User: The target is Tctex1 domain-containing protein 1 from Trachymyrmex zeteki.

Target sequence: MEPQNPFKIDLVDKIVKSVMNNRLDEIAYDDAEATKLCGDIAAEIRRRVKKLNFDRHKIIVTVTIIEKASQSVETTLGFLWDSERDKYSVFSFEGRTFHAQCSVFGVYYE

Starting minibinder: EELVRIDIAIELDDDMFVPREVEKSSSEIVIPLPPGIGMITKFKKYEVNRAVLVSDDDKEFSLTIYLKKKQ

Co-folded model of the target and the binder:
Amino acid sequence: MEPQNPFKIDLVDKIVKSVMNNRLDEIAYDDAEATKLCGDIAAEIRRRVKKLNFDRHKIIVTVTIIEKASQSVETTLGFLWDSERDKYSVFSFEGRTFHAQCSVFGVYYE
Amino acid sequence: EELVRIDIAIELDDDMFVPREVEKSSSEIVIPLPPGIGMITKFKKYEVNRAVLVSDDDKEFSLTIYLKKKQ
């Protein structure tokens, strides 16, 4: 049976962009606050996405903050186990002293 | 000796389970997410010094990774 309110990537993208920009604009990396900041952003995004009430999709939110350094860091999304019905959104933010990324997965279930 | 820090927060939906472990090597960490979704972080010129997984209750966990420059 088709979901009546499917995972809408465009709506999720808007939420992610809004929260990430709002929380990360103009800040500098702070190792004392980084863990809490990651958690706060992830929780707010999950809360807003859950309010959209997408049918038959479980929501996973990941937020990563990486202190800028000379090393290359490559974050690769995993694969979705139902490529026709699972959805995801990825947003990257570059601050002056850090990189950040948010991934939101809509994992289809029956 | 310089350590580089990565913080990752993960928020799971209802009836999903916190991963019990991450897969790590000297140059990458793989975070298995249910079901079958993986997140890979790769490093150049740095190796994993320490990774701390903290699960608070049921739906959320965090991973802090410290990298140390090779040699």
């Amino acid at each position: 049976m088709e979901p009546q309110n499917p995972f809408k990537i465009d709506l999720v993208d808007k939420i992610v962009k809004s929260v990430m920009n709002n929380r990360l604009d103009e800040i500098a990396y702070d190792d004392a606050e980084a863990t809490k900041l990651c958690g706060d952003i992830a929780a707010e995004i999950r809360r807003r996405v859950k309010k959209l009430n997408f049918d038959r999709h479980k929501i996973i939110v990941t937020v990563t903050i990486i202190e800028k350094a000379s090393q290359s860091v490559e974050t690769t999304l995993g694969f979705l186990w139902d490529s026709e019905r699972d959805k995801y959104s990825v947003f990257s933010f570059e601050g002056r002293t850090f990189h950040a990324q948010c991934s939101v997965f809509g994992v289809y279930y029956e | 000796e310089e350590l580089v820090r990565i913080d990752i927060a993960i928020e799971l939906d209802d009836d999903m389970f916190v991963p019990r472990e991450v897969e790590k090597s000297s140059s990458e960490i793989v975070i298995p997410l249910p079901p079958g979704i993986g997140m890979i972080t790769k490093f150049k010129k740095y190796e994993v010094n320490r990774a701390v997984l903290v699960s608070d209750d049921d739906k959320e966990f965090s991973l802090t990774i410290y990298l140390k420059k090779k040699q």

Expert: Every structure and outcome here is a computed prediction, not a laboratory measurement.

User: What do the binder replacements A9I, E11R, D13Y and F43L do to target engagement?

Expert: Probably far weaker engagement, with no reliable pose. In the parent, D13 forms salt bridges with target R46 and K50, while A9 and E11 pair backbones with target V63 and V61. Tyrosine cannot make those bridges, a plausible cause, though four replacements share the blame.

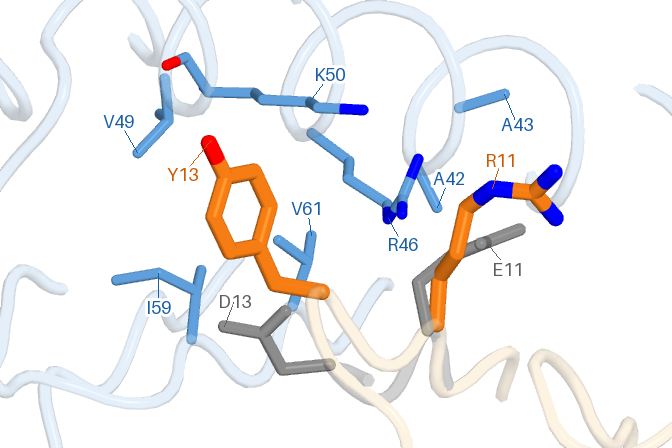
E11R and D13Y near target R46, K50 and V61, with old side chains gray, new ones orange and target residues blue. In every panel, a dashed line is a polar contact in that particular model; some don't hold up in repeat predictions, and the text doesn't count them.

User: Are E11A, I37G and F43N bad news for binding?

Expert: Neither good nor bad, by prediction. A11 keeps the backbone bond to target V61, suggesting that the glutamate side chain is dispensable. G37 loses target V107, but binder L33 gains target W81. Position 43 stays marginal. The parent stands.

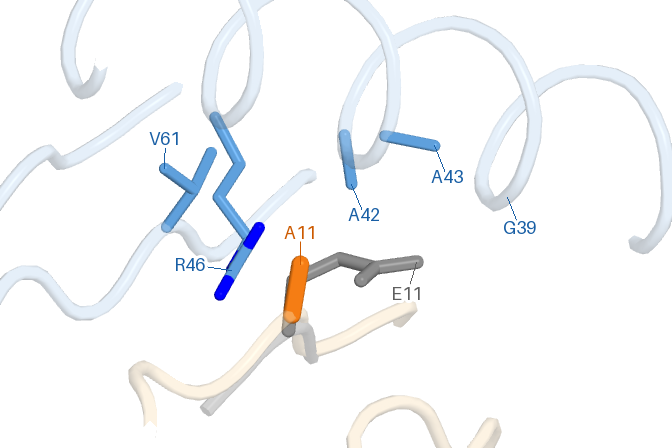
E11A beside target A42, R46 and V61.

User: Does binding survive D7P and K42R intact?

Expert: Yes, it is predicted to improve, making this the new parent. D7 hydrogen-bonded to target T35 and I65. P7 instead rests against target A34, T35 and C38, with a backbone bond to target T64. Its nonpolar ring may suit that helix face, although R42, which only grazes the target, could contribute.

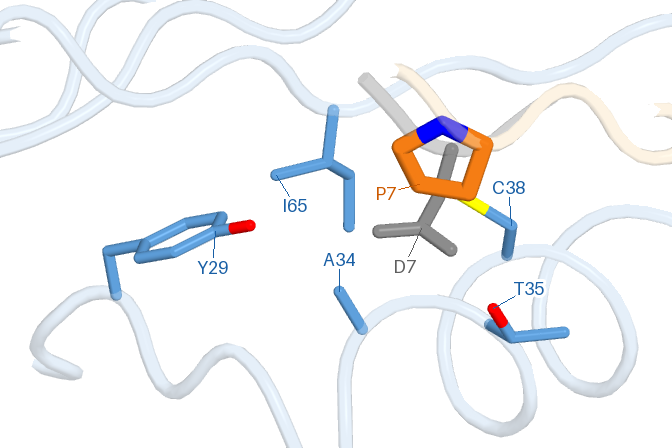
D7P beside target A34, T35 and C38.

User: Do L12A and L33M give better affinity than the parent has?

Expert: No, poorer predicted affinity. Both leucines lay against target I60. A12 still touches it but loses its backbone bond to target R46, and M33 hardly reaches it. Thinner hydrophobic cover over target I60 may be the cost.

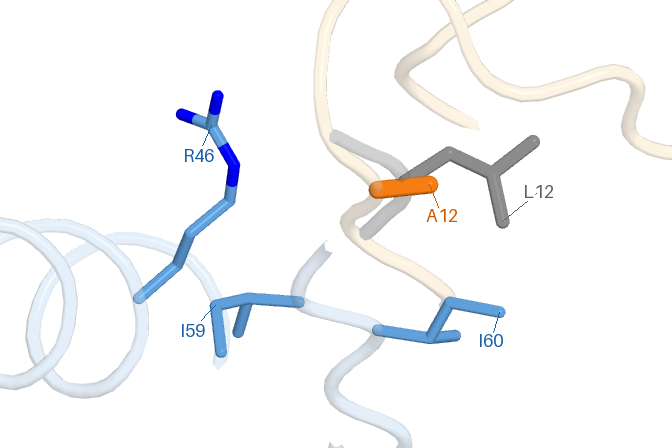
L12A beside target R46 and I60.

User: Do L12F, D14E and I40T hurt binding?

Expert: Yes, they are predicted to hurt. F12 keeps leucine's contacts, but E14 loses a salt bridge to target R46 and a backbone bond to target K58. T40 loses backbone pairing with target G78. Either site could explain the decline.

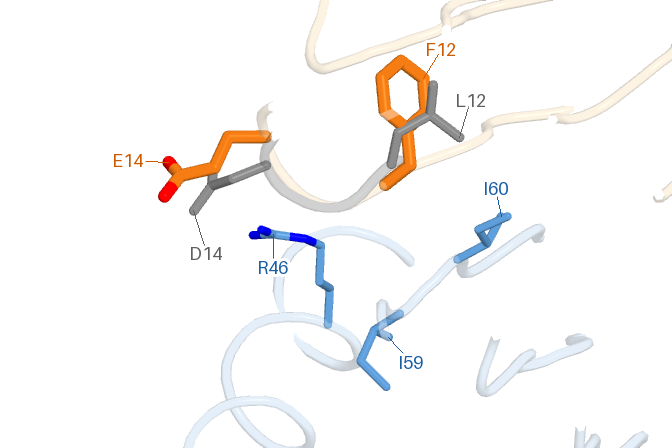
L12F and D14E near target R46, I59 and I60.

User: What is the effect of R5K, T41V, F43V and E60K on binding?

Expert: Positive, as modelled, so this becomes the parent. Nonpolar V41 meets target L77, where threonine met target T75, and binder M39 gains target F79. That hydrophobic contact may outweigh K5 losing the salt bridge to target D31 and V43 leaving target V73. Position 60 makes no lasting contact either way.

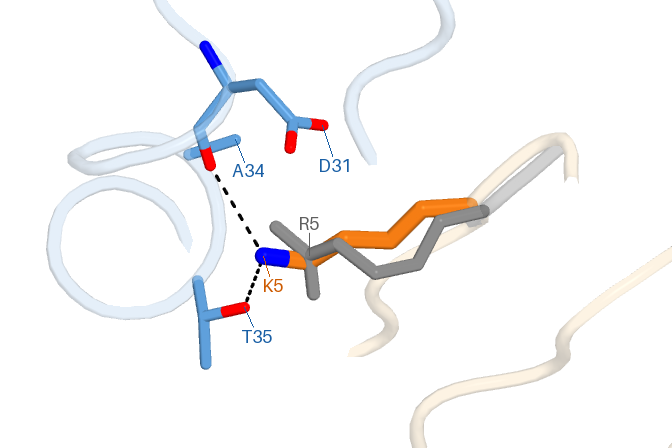
R5K beside target D31, A34 and T35.

User: What should I expect of engagement with D13W, M39W and V41N?

Expert: Probably far weaker engagement, without a dependable pose. W13 removes the charge facing target R46 and K50. M39 and V41 both lay against target L77, where bulky tryptophan and polar asparagine may fit badly.

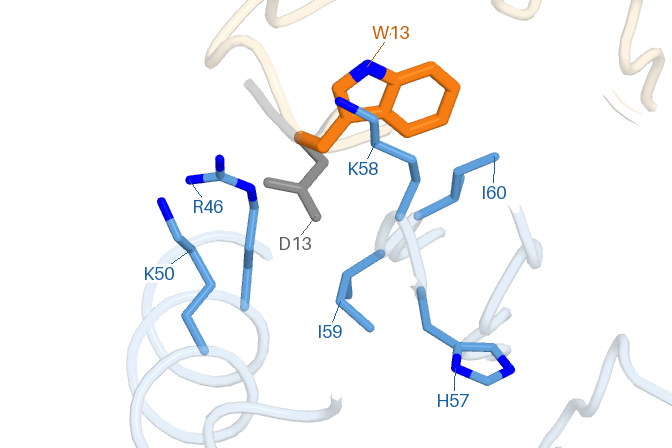
D13W near target R46, K50 and K58.

User: Do E11R, L12Y, D14E and I37D spell trouble for binding?

Expert: Yes, binding is predicted to weaken. R11 and Y12 keep their backbone bonds, though R11 puts positive charge beside target R46. E14 loses hold of the target, and charged D37 trades target W81 and V107 for L80. Both D14E variants lose that position's contacts, hinting that the shorter aspartate fits better.

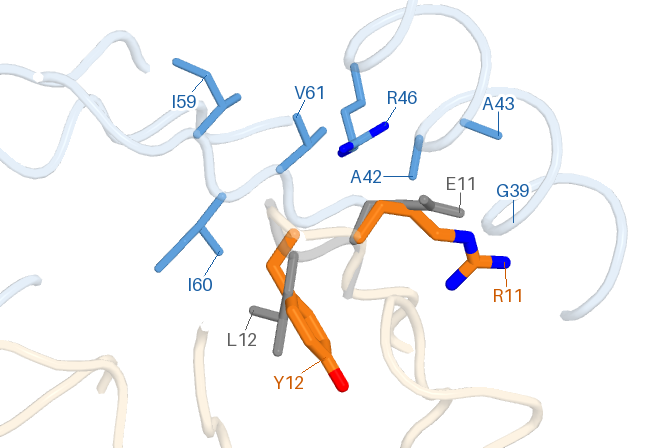
E11R and L12Y near target A42, R46 and I60.

User: Does binding come through A9S and K45R intact?

Expert: Yes, intact by prediction, and the parent is retained. S9 keeps alanine's contacts with target C38 and V63 and adds a hydrogen bond to the target G39 backbone, without evident benefit. Position 45 only brushes target S72 either way.

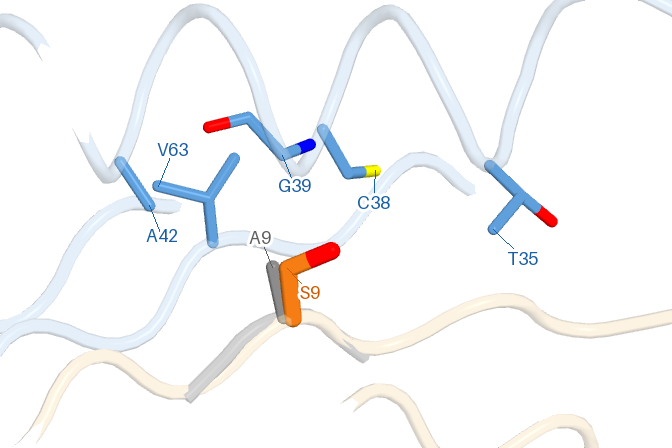
A9S beside target C38, G39 and V63.

User: Do D13S, V41A and Y46I beat the parent's affinity?

Expert: No, predicted affinity is far poorer, and no pose is convincing. The variant removes D13's salt bridges, shrinks the side chain against target L77, and drops the tyrosine that hydrogen-bonded to target S72. Small and large D13 replacements now accompany the same collapse, pointing to lost charge, though none is tested alone.

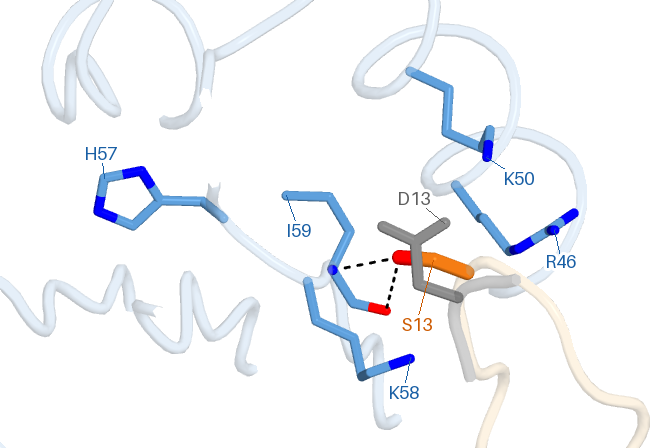
D13S near target R46, K50 and I59.

User: Do I6Y, P7V and V43K harm binding?

Expert: Yes, severely, according to the prediction. V7 keeps proline's packing and pairs with target I65, while Y6 and K43 gain contacts. Binder K5 and Y46 lose hydrogen bonds to target T35 and S72, but the contacts do not explain so large a drop.

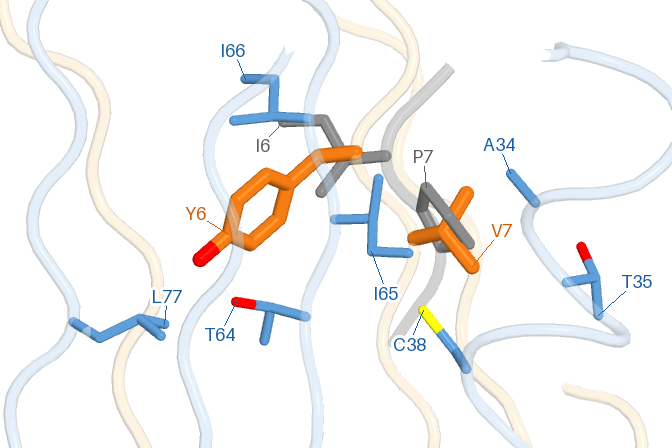
P7V and I6Y near target T35, C38 and I66.

User: How do P34A, I37L and L67I affect binding?

Expert: Positively, in the prediction, and all are carried forward. P34 only skimmed target I60, whereas A34 reaches target V107. L37 shifts from target W81 and V107 to F105, and I67 lets go of target V73. A better fit on the target's hydrophobic sheet is a possible reason.

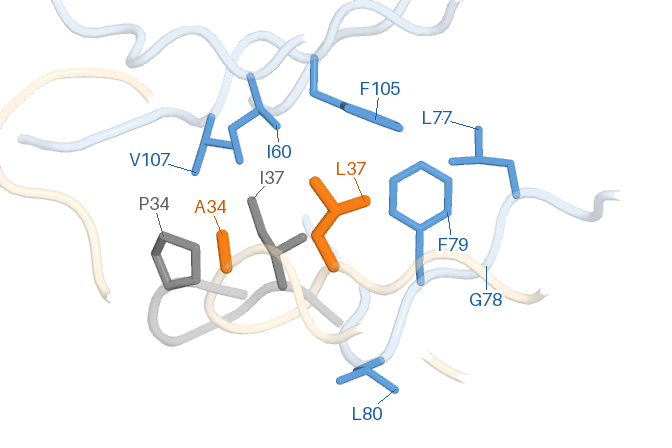
I37L and P34A near target I60, F105 and V107.

User: What is the consequence of L37A and M39V for engagement?

Expert: Probably no change, so the parent stays. A37 exchanges target F105 for F79 and W81, and V39 keeps target T62 while losing T75. This stretch seems to tolerate smaller nonpolar side chains.

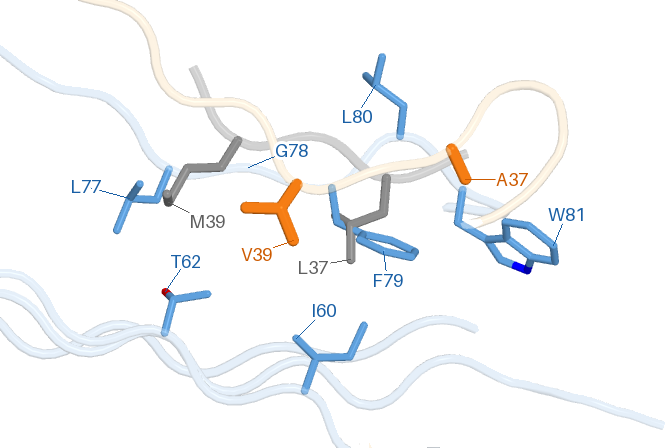
L37A and M39V near target T62, F79 and W81.

User: Are A9T, M16G and K59L bad news for binding?

Expert: Yes, the prediction is weaker binding. T9 adds contacts with target G39 and A42, and L59 removes a positive charge near target R46. However, glycine abandons M16's packing against target K58 and I60, which may outweigh both.

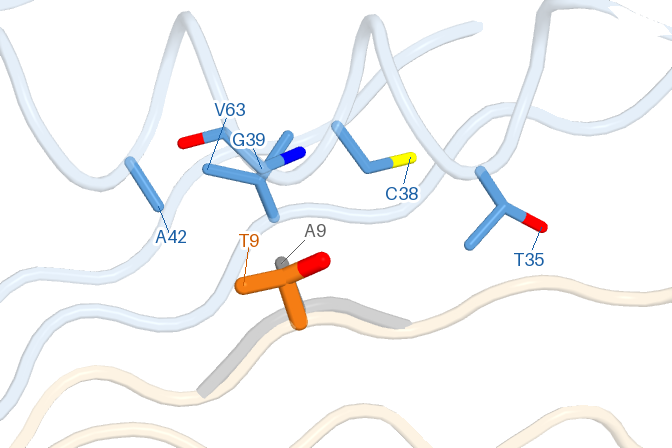
A9T beside target C38, G39 and A42.

User: Does binding hold up under I6V, I8Y and V43Y?

Expert: No, it is expected to weaken. V6 still meets target I66, and Y8 and Y43 gain packing on target T64 and T75. Yet binder P7 loses target A34 and T35, and binder K5 loses target D31. The added bulk may displace the first strand from the target helix.

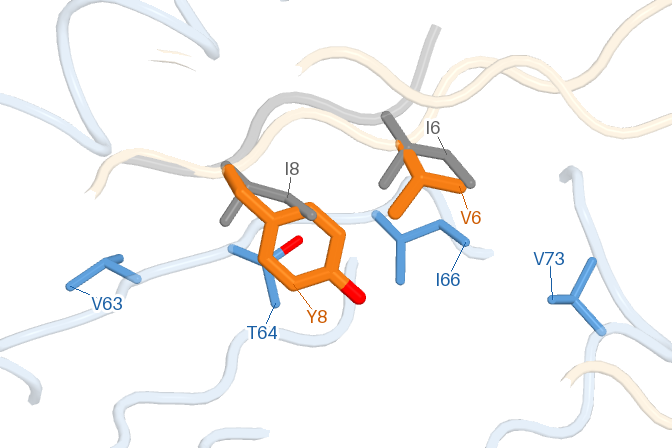
I6V and I8Y near target T64 and I66.

User: Do V4T and L33Y improve on the parent's affinity?

Expert: No, computed affinity is poorer. T4 grazes target S70 as valine did, and Y33 still lies against target I60, so the contacts offer little explanation. Both variants replacing L33 fare worse, suggesting that leucine suits this spot.

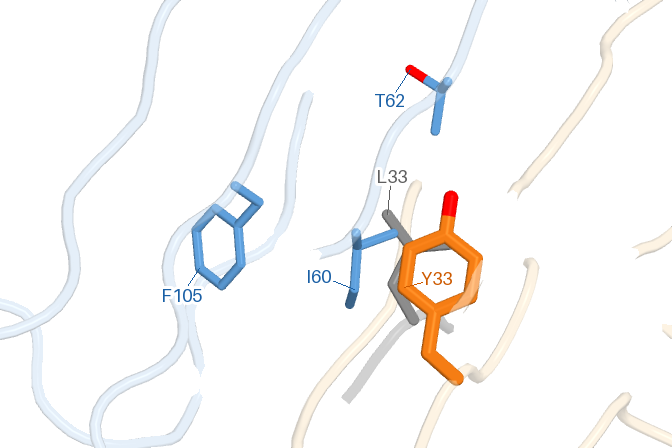
L33Y near target I60, T62 and F105.

User: Do E1N, E2R and G38V hurt binding?

Expert: No, they are predicted to help, and this becomes the parent. Positions 1 and 2 make no lasting target contact before or after. G38 paired backbones with target G78, whereas V38 pairs with target L80. Valine favors strands and may settle a better alignment, though its effect is not isolated.

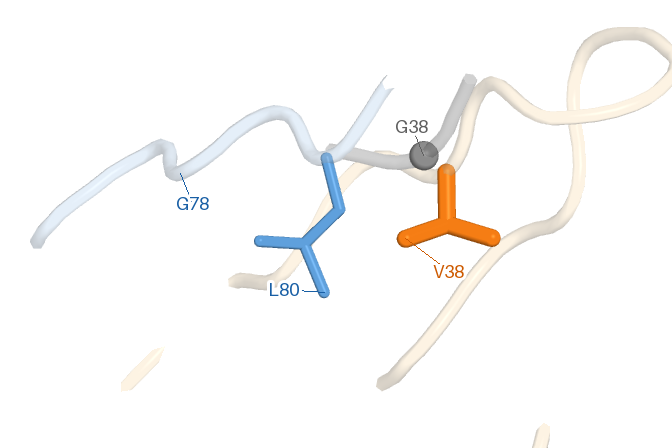
G38V beside target G78 and L80.

User: Which design is best overall?

Expert: That last variant, predicted to bind far better than the start, with a confidently modelled interface. It carries E1N, E2R, R5K, D7P, P34A, I37L, G38V, T41V, K42R, F43V, E60K and L67I.

Final sequence: NRLVKIPIAIELDDDMFVPREVEKSSSEIVIPLAPGLVMIVRVKKYEVNRAVLVSDDDKKFSLTIYIKKKQ

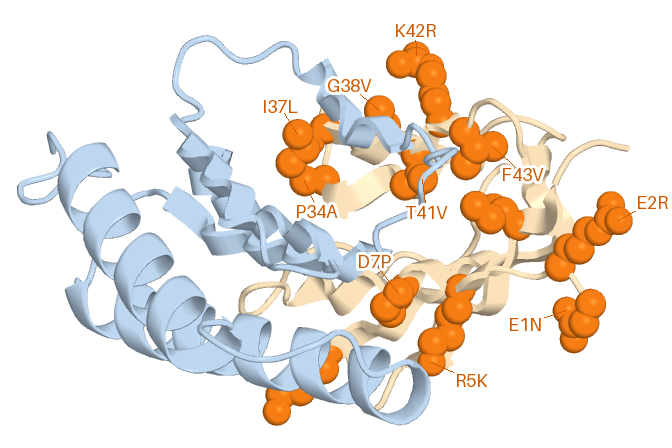
The final complex, with the target pale blue, the binder pale orange and side chains that differ from the start as orange spheres.

User: What does this target want from a binder?

Expert: The predictions favor backbone pairing along two target strands. Binder positions 9, 11 and 13 pair with target V63, V61 and I59, while binder positions 36, 38, 40, 42 and 44 follow the target from W81 back to E74.

Among binder side chains, they favor aspartate at 13, facing target R46 and K50, and aspartate over glutamate at 14. Proline at 7 and a small residue at 9 suit the helix around target C38. Binder L12, M16 and L33 cover target I60, nonpolar residues at 34, 37 and 39 meet the sheet around target F79, F105 and V107, and valine suits strand position 38.

They disfavor removing the charge at 13, stripping the cover from target I60, putting charge at 37 and placing tyrosine at 6 or 8. Because every variant combines replacements, these preferences remain inferences.